Scientist: The target is GDP-mannose pyrophosphatase from Verrucomicrobiota: MSEGGKDLQTSEGKQDACPTFPLVHEQPHPGWQTVKDERVFDNPHISVDRVEVTTPNRQEKPVPWMVVKRKAAVAIAPITAEGQLVMIHQERIPVAEECLEFPAGQIDCPVPEVTCDLVTETALRELAEETGYGLAPGGTLEPLGWFFPSQGFTDEHVYLFKAEPVCVVSHPSPDGSEHISPVRLVSAGELRRMIAANEITTALTLALYARMAAKGSI

The starting minibinder is: SEMRENAKNLLEVVKDIIKRFEEAKSKEERNRLVGIAMVYAEVFLKAYAEVDPKFRKLLERFEKGKKAPKEEQLKLIKEFKEALEEKLAS

Co-folded model of the target and the binder:
Amino acid sequence: MSEGGKDLQTSEGKQDACPTFPLVHEQPHPGWQTVKDERVFDNPHISVDRVEVTTPNRQEKPVPWMVVKRKAAVAIAPITAEGQLVMIHQERIPVAEECLEFPAGQIDCPVPEVTCDLVTETALRELAEETGYGLAPGGTLEPLGWFFPSQGFTDEHVYLFKAEPVCVVSHPSPDGSEHISPVRLVSAGELRRMIAANEITTALTLALYARMAAKGSI
Amino acid sequence: SEMRENAKNLLEVVKDIIKRFEEAKSKEERNRLVGIAMVYAEVFLKAYAEVDPKFRKLLERFEKGKKAPKEEQLKLIKEFKEALEEKLAS
């Protein structure tokens, strides 16, 4: 049960300026305070900070940590009217593999500036650019919460969505720095078998499957 | 053709978004629907700008309109809808 599950619409449902889902940077963190934050490496893709943080259990002596600072991201499980999952093969340089994944992408703004509208627009843009698919008439983009892909060294968080139904609306036009093969349509049963057989190995795709399976929606 | 099939599908999507916009009860929902339609139009126009000079010209207007008020963006979306209809009618 999520704290916001009963309030998917804003309270009362009038003059709603609130986002449709909670945002990570708006959550309270009682007992957590960054007391020092020094940028020690920076380039267009990676920033690394040395931080000192007091925590609920360590209030007297701040804990030093190295944190890779990342933009937030989105990941989308697109489902056609026929029940097929739209997936892509993506070259993943750090692990030297081509991985079968759900479409995903970064939100191109600093984390404190992220809004629900920007997250939603990014999810739909990344879906269309990477696969050529968009929401079909009557389709919905269902928020599935977020997850932390590697919380021991990075502050990156990823918003998860189910998009259903989807249909082809454009030719794929991925960013020139990415290599993405033509889409692959995968049944839910086939995906489950691949996960069990260790053929799906990347966190965003596993997290989407796990969240949908736990909700009974895949 | 691929473009015509995609235009047919996208026209139905844009019609649905406009219908939902007209039925929406809040300004925030209406603004979100406009934002979604802008995304789809931009992606389609970028994909096909080299195929059709009308799409290239319209893309340039959409890129200028990214920061325009939502009312102006809605006008662009309706022009995009008409451009799809004209393409499919020919």

Colleague: All structures and binding effects here come from computation, not measurement.

Scientist: If the starting binder acquires Arg20→Val, Arg32→Lys and Tyr48→Phe, which way would binding move?

Colleague: Sharply downward, most likely. Arg20 and Tyr48 give up hydrogen bonds to the backbone of target Gly139 and His171, which valine and phenylalanine side chains cannot make. Position 32 stays peripheral, and the binder shifts. No single mutation can be blamed.

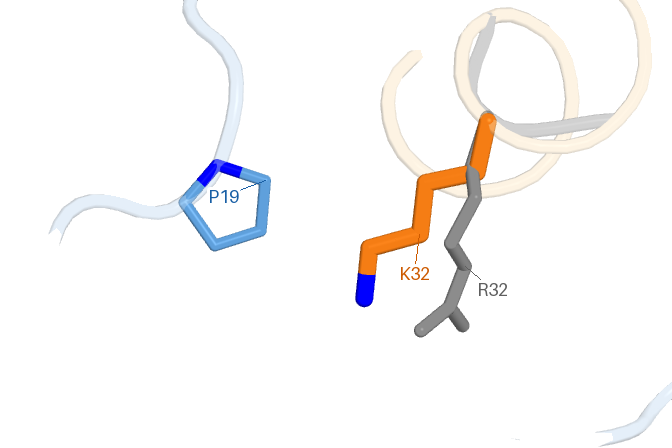
Arg32→Lys near target Pro19, with the old binder overlaid on the new pose, the old side chain gray, the new orange and the target blue. These views use one predicted model apiece and draw its polar contacts as dashes; the text follows the consensus of the predictions, so the two can differ.

Scientist: Do Leu10→Glu and Tyr48→Phe bring about stronger binding than the starting design's?

Colleague: No, predicted binding weakens. Leu10 rests against target Val169, whereas the charged glutamate hardly reaches it. Phe48, lacking the hydroxyl, again loses the bond to target His171. Either loss could matter.

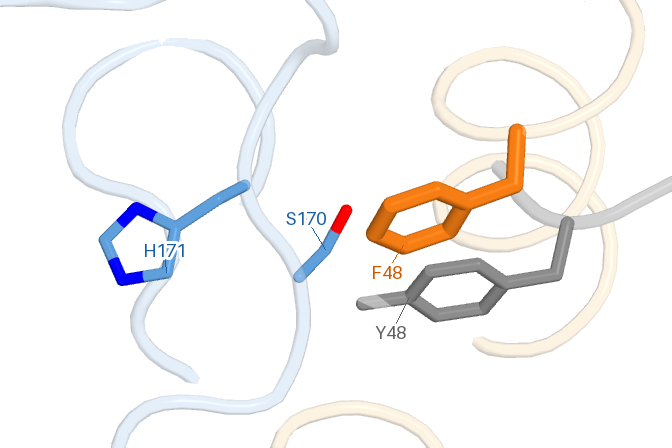
Tyr48→Phe beside target Ser170 and His171.

Scientist: Assuming the Asp16→Leu, Glu42→Lys mutant were built, would it beat the running best?

Colleague: Probably not; it would fall far short. Leu16 still touches target Pro137 but loses the hydrogen bond to Gly138's backbone. Lys42 removes a salt bridge to target Arg125, whose positive charge may repel it, and the pose moves.

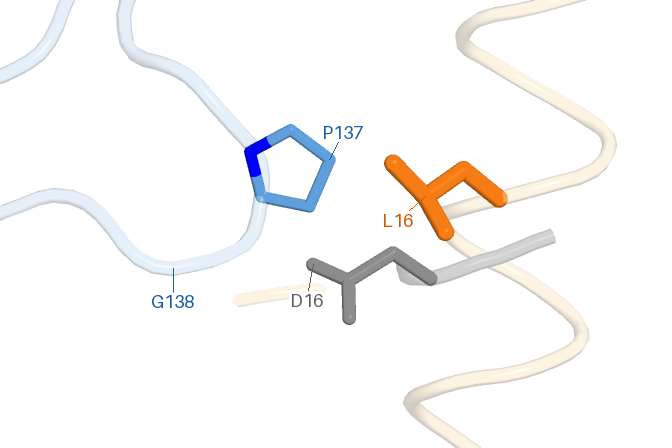
Asp16→Leu beside target Pro137 and Gly138.

Scientist: Are Arg20→Met and Lys87→Phe expected to enhance or reduce affinity?

Colleague: They are expected to enhance it, and this becomes the running best. Met20 gives up the bond to target Gly139 and only grazes Ala17, so that bond appears dispensable. Position 87, in the binder's fourth helix, has no lasting target contact either way. The contacts don't explain the gain.

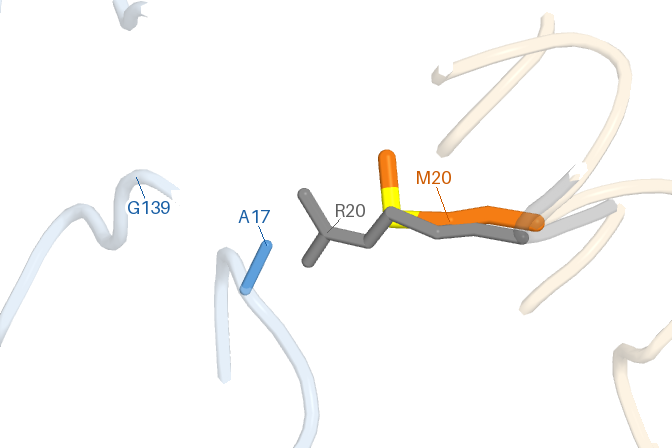
Arg20→Met with target Ala17 and Gly139.

Scientist: True or false: compared with the running best, Asp16→Tyr with Glu28→Lys changes binding very little.

Colleague: False; predicted binding deteriorates greatly. Tyr16 lies against target Pro137 and Gly138 without aspartate's hydrogen bond. Position 28, previously free, now meets target Cys18. The binder shifts, and its Arg32 loses a salt bridge to target Asp117.

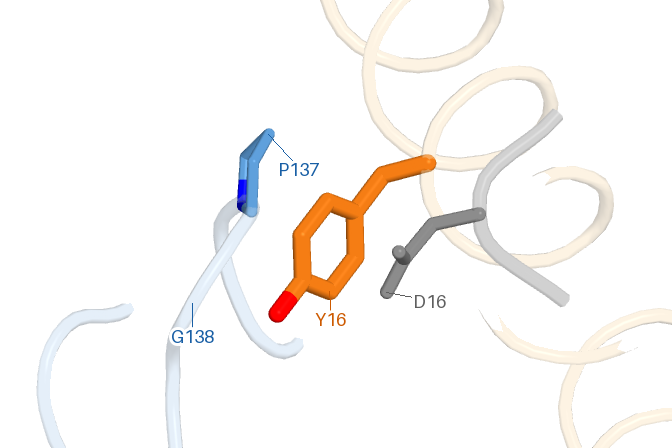
Asp16→Tyr beside target Pro137 and Gly138.

Scientist: Suppose the running best acquires Asp16→Tyr, Glu28→Lys and Val34→Thr. Where does binding go?

Colleague: Far downward, most likely. Tyr16 makes the same swap of hydrogen bond for packing, Lys28 brushes target Thr20, and position 34 stays off the interface. Binder Arg32 and Ile36 lose contact with target Asp117 and Thr120, suggesting the second helix sits less snugly.

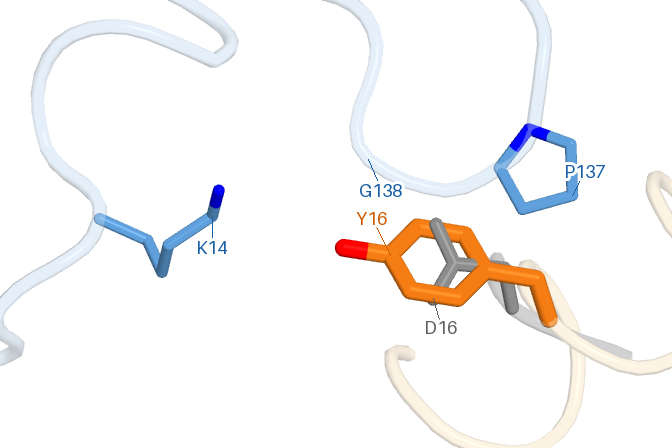
Asp16→Tyr with target Lys14, Pro137 and Gly138.

Scientist: Do Leu10→Met and Glu28→Lys strengthen binding?

Colleague: No; predicted binding about matches the running best, which stays. Methionine, also hydrophobic, preserves leucine's contact with target Val169. Lys28 just skims the target's Asp16, so that lysine isn't invariably costly.

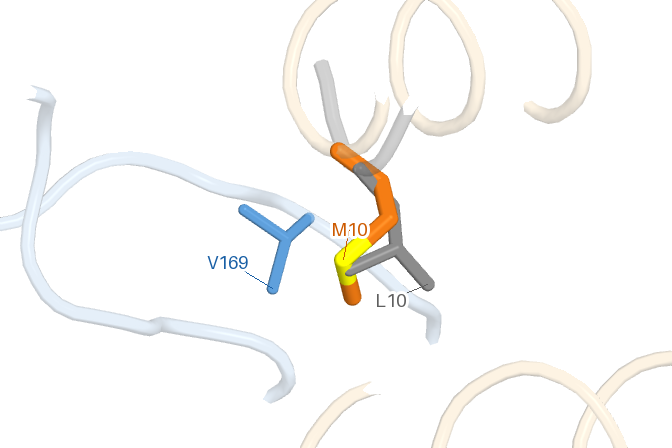
Leu10→Met beside target Val169.

Scientist: Would a mutant with Asn6→Glu and Ile36→Arg outdo the running best?

Colleague: Probably not; it would trail badly. Glu6 gains hydrogen bonds to target His171 but leaves Val169, while binder Ala47 and Tyr48 lose their bonds to that histidine. Arg36 keeps target Leu124 and reaches Leu135, losing Cys18 and Thr120. A charge may suit those leucines poorly.

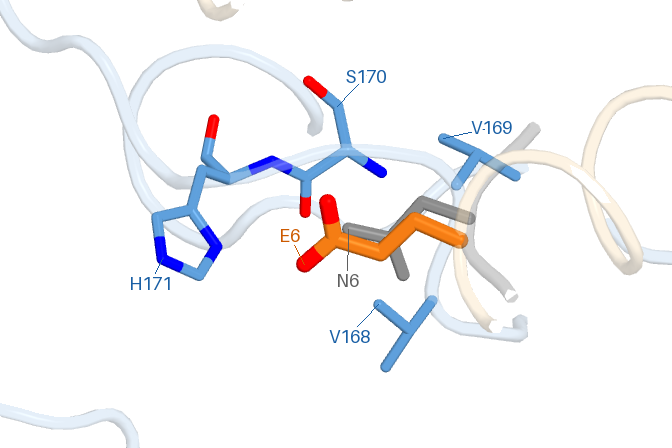
Asn6→Glu with target Val168, Val169, Ser170 and His171.

Scientist: Should we expect Gly35→His and Glu42→Trp to raise or lower affinity?

Colleague: They are expected to lower it greatly. His35 presses on target Glu121, which glycine scarcely touched, and Trp42 lies against target Arg125 without the salt bridge. The pose shifts, perhaps to accommodate the bulk.

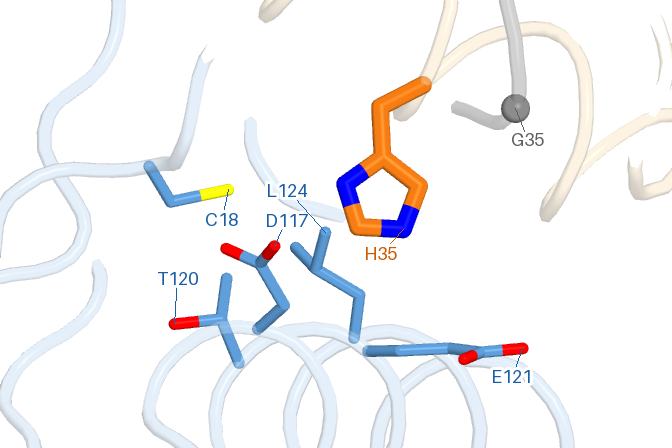
Gly35→His with target Cys18, Asp117, Thr120, Glu121 and Leu124.

Scientist: True or false: Asn6→Leu with Glu12→Asp leaves binding much the same.

Colleague: False; modelled binding drops steeply. Leu6 trades target Val169 for His171, and binder Asn9 loses its hydrogen bond to target Val168's backbone. The shorter Asp12 loses a faint contact with target Pro137. The small, polar Asn6 may help seat the first helix.

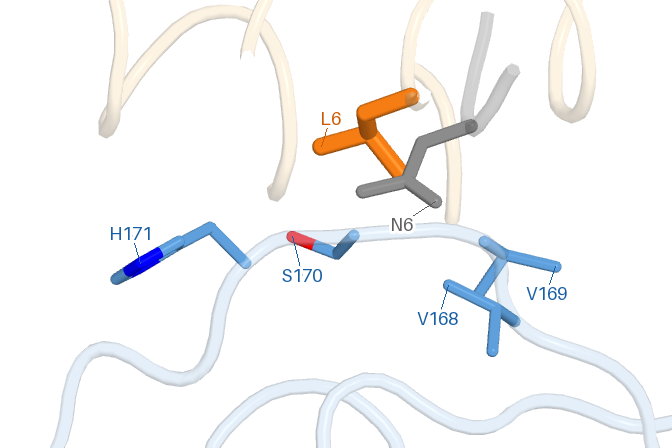
Asn6→Leu with target Val168, Val169, Ser170 and His171.

Scientist: If the running best takes on Glu42→Leu and Phe44→Val, which direction would binding move?

Colleague: Well downward, most likely. Val44 sits against target Val169 and Ser170, which phenylalanine only grazed, but uncharged Leu42 cannot pair with target Arg125. That missing salt bridge is a plausible cause, though it isn't isolated.

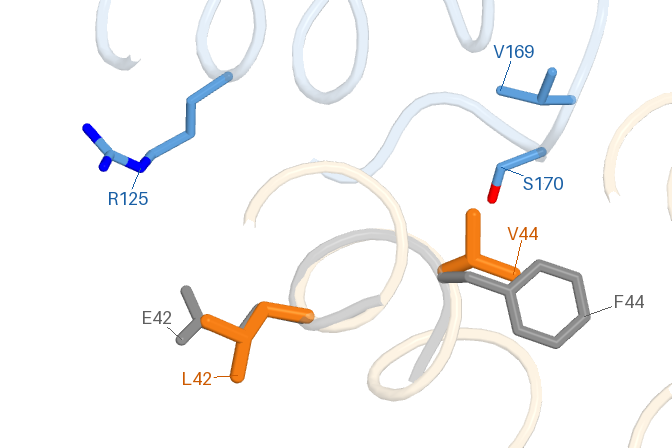
Phe44→Val and Glu42→Leu with target Arg125, Val169 and Ser170.

Scientist: Do Asp16→Tyr, Val51→Glu and Phe62→Val bring about stronger binding?

Colleague: Yes, stronger binding is predicted, and all three carry forward into the running best. Tyr16 again exchanges a hydrogen bond for packing against target Pro137 and Gly138, and aromatic rings often suit proline. Positions 51 and 62 have no stable target contact before or after, but could act through the fold. Tyr16 also appeared in two much poorer mutants, so it can't take the credit alone.

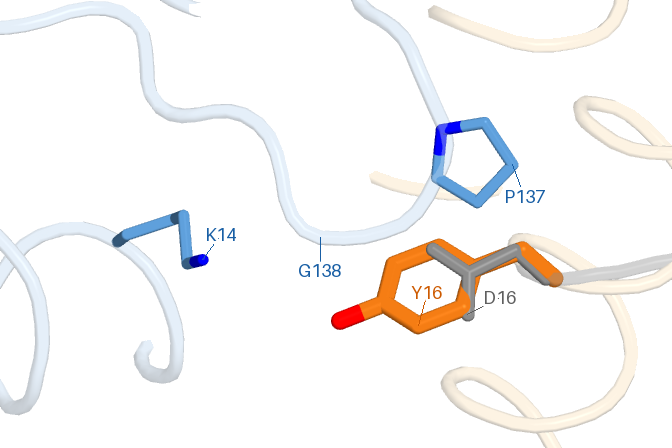
Asp16→Tyr with target Lys14, Pro137 and Gly138.

Scientist: Assuming the Leu10→Lys, Ile36→Pro, Phe44→Ile mutant were built, would it beat the running best?

Colleague: Probably not; it would fall far behind. No reliable binding arrangement emerges, so the new contacts are unknown. Lysine puts a charge where leucine met target Val169, and proline may distort the helix where isoleucine met target Leu124. Phe44 had only marginal contact.

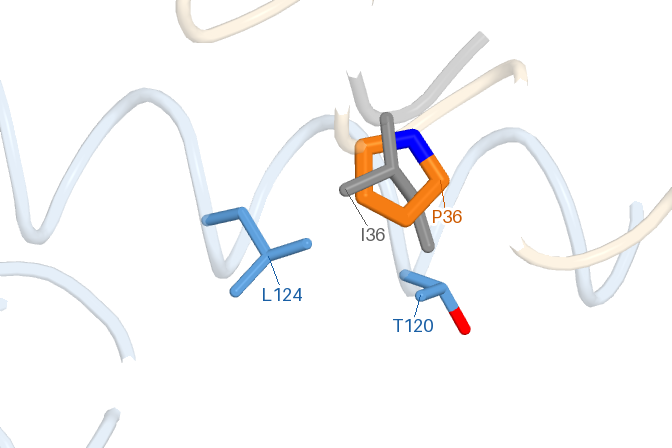
Ile36→Pro with target Thr120 and Leu124.

Scientist: Are Phe44→Arg and Ala47→Gly expected to be affinity-enhancing or affinity-reducing?

Colleague: Expected to be strongly reducing, and the binder's placement is again uncertain. Ala47 touched target His171 and bonded to it through the backbone; glycine removes the methyl group and may loosen the helix. Arginine brings charge to a hydrophobic position near target Val169.

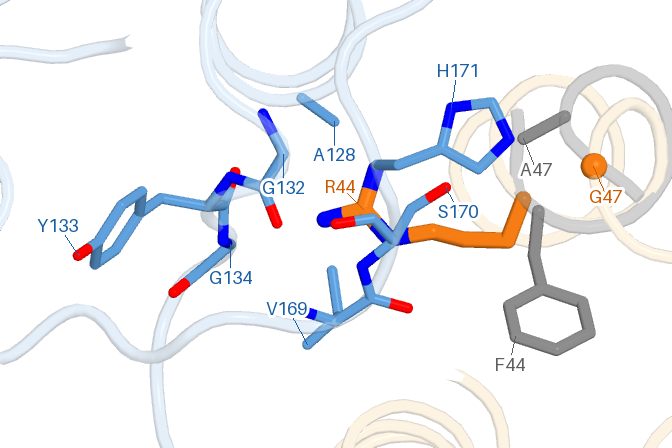
Phe44→Arg and Ala47→Gly, overlaid on the earlier pose, with target Ala128, Gly132 to Gly134 and Val169 to His171.

Scientist: True or false: Glu12→Leu, Glu29→Trp and Glu42→Trp together change binding very little.

Colleague: False; computed binding worsens greatly. Leu12, like glutamate, hardly meets target Pro137. Trp29 removes a like-charge pairing with the target's Asp16 but loses contact with Ala17. Trp42 touches target Arg125 and Glu129, again without the salt bridge.

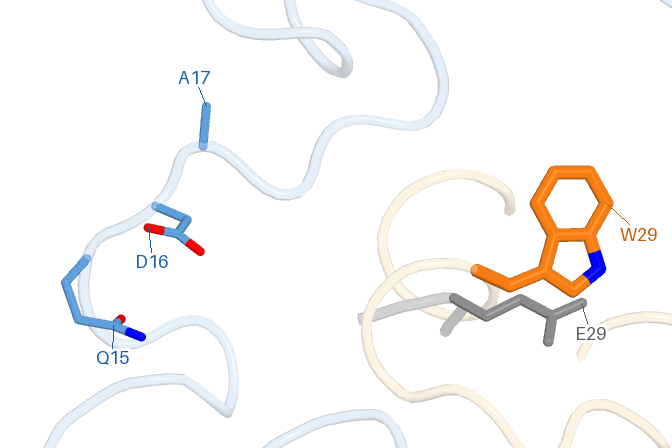
Glu29→Trp with target Gln15, Asp16 and Ala17.

Scientist: With Asn6→Arg and Glu12→Phe in the running best, which way would binding go?

Colleague: Steeply downward, most likely. Phe12 gains firmer contact with target Pro137, but Arg6 loses asparagine's contact with target Val169 and its hydrogen bond to Ser170's backbone, while reaching Val168 and His171. The pose shifts, and binder Ala47 loses its bond to His171.

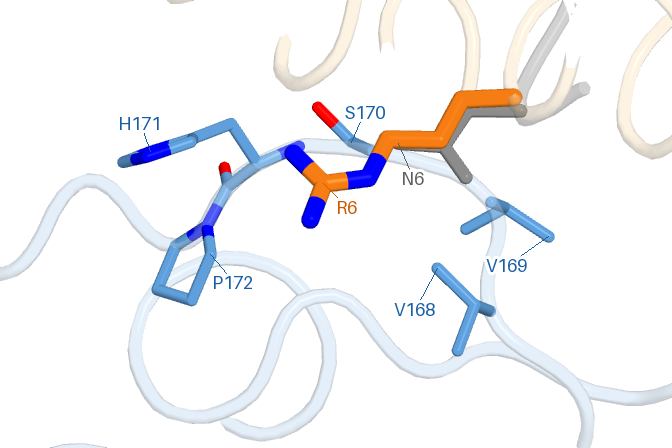
Asn6→Arg with target Val168 to Pro172.

Scientist: Do Tyr16→Asp, Glu28→Lys and Val34→Phe give stronger binding?

Colleague: No, predicted binding weakens greatly. The restored aspartate only brushes target Pro137 and doesn't regain its old hydrogen bond. Lys28 grazes the target's Asp16 and Ala17, and position 34 remains off the interface. The binder shifts, losing its Asn9 bond to target Val168 and its Ile36 contact with target Leu124.

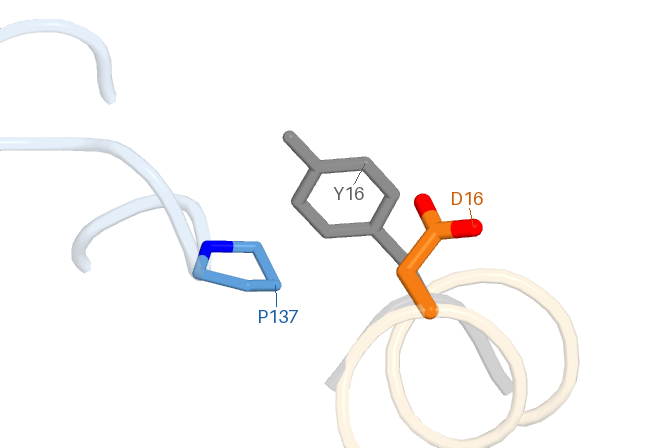
Tyr16→Asp beside target Pro137, with the old binder overlaid on the new pose.

Scientist: Which design comes out best overall?

Colleague: The one carrying Asp16→Tyr, Arg20→Met, Val51→Glu, Phe62→Val and Lys87→Phe, predicted to bind far better than the start: SEMRENAKNLLEVVKYIIKMFEEAKSKEERNRLVGIAMVYAEVFLKAYAEEDPKFRKLLERVEKGKKAPKEEQLKLIKEFKEALEEFLAS

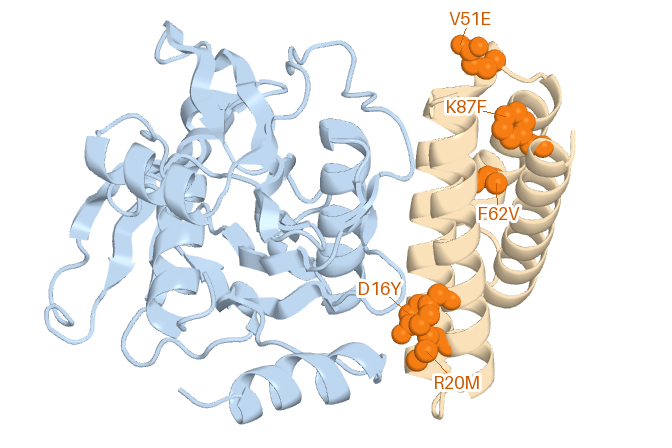
The final complex, with the target pale blue, the binder pale orange and the changed side chains as orange spheres.

Scientist: What does this target want from a binder?

Colleague: The predictions favor two contacting helices, though mutations always came in groups, so individual preferences are inferences. On the first helix, they favor polar Asn6 and Asn9 bonding to the backbone of target Ser170 and Val168, and leucine or methionine at position 10 against Val169. Binder Val13 and, in the right context, Tyr16 cover target Pro137.

On the second, they favor hydrophobic Ile36, Val39 and Val43 along the target helix spanning Glu121 to Glu129, with acidic Glu42 pairing with target Arg125. Binder Tyr40 bonds to target Leu135's backbone, while Ala47 and Tyr48 hold target His171.

They disfavor mutants that replace binder Asn6 or Glu42, put charge at positions 10, 36 or 44, remove Tyr48's hydroxyl, or place proline or glycine in the second helix. Extra contacts often fail to pay when existing ones are lost.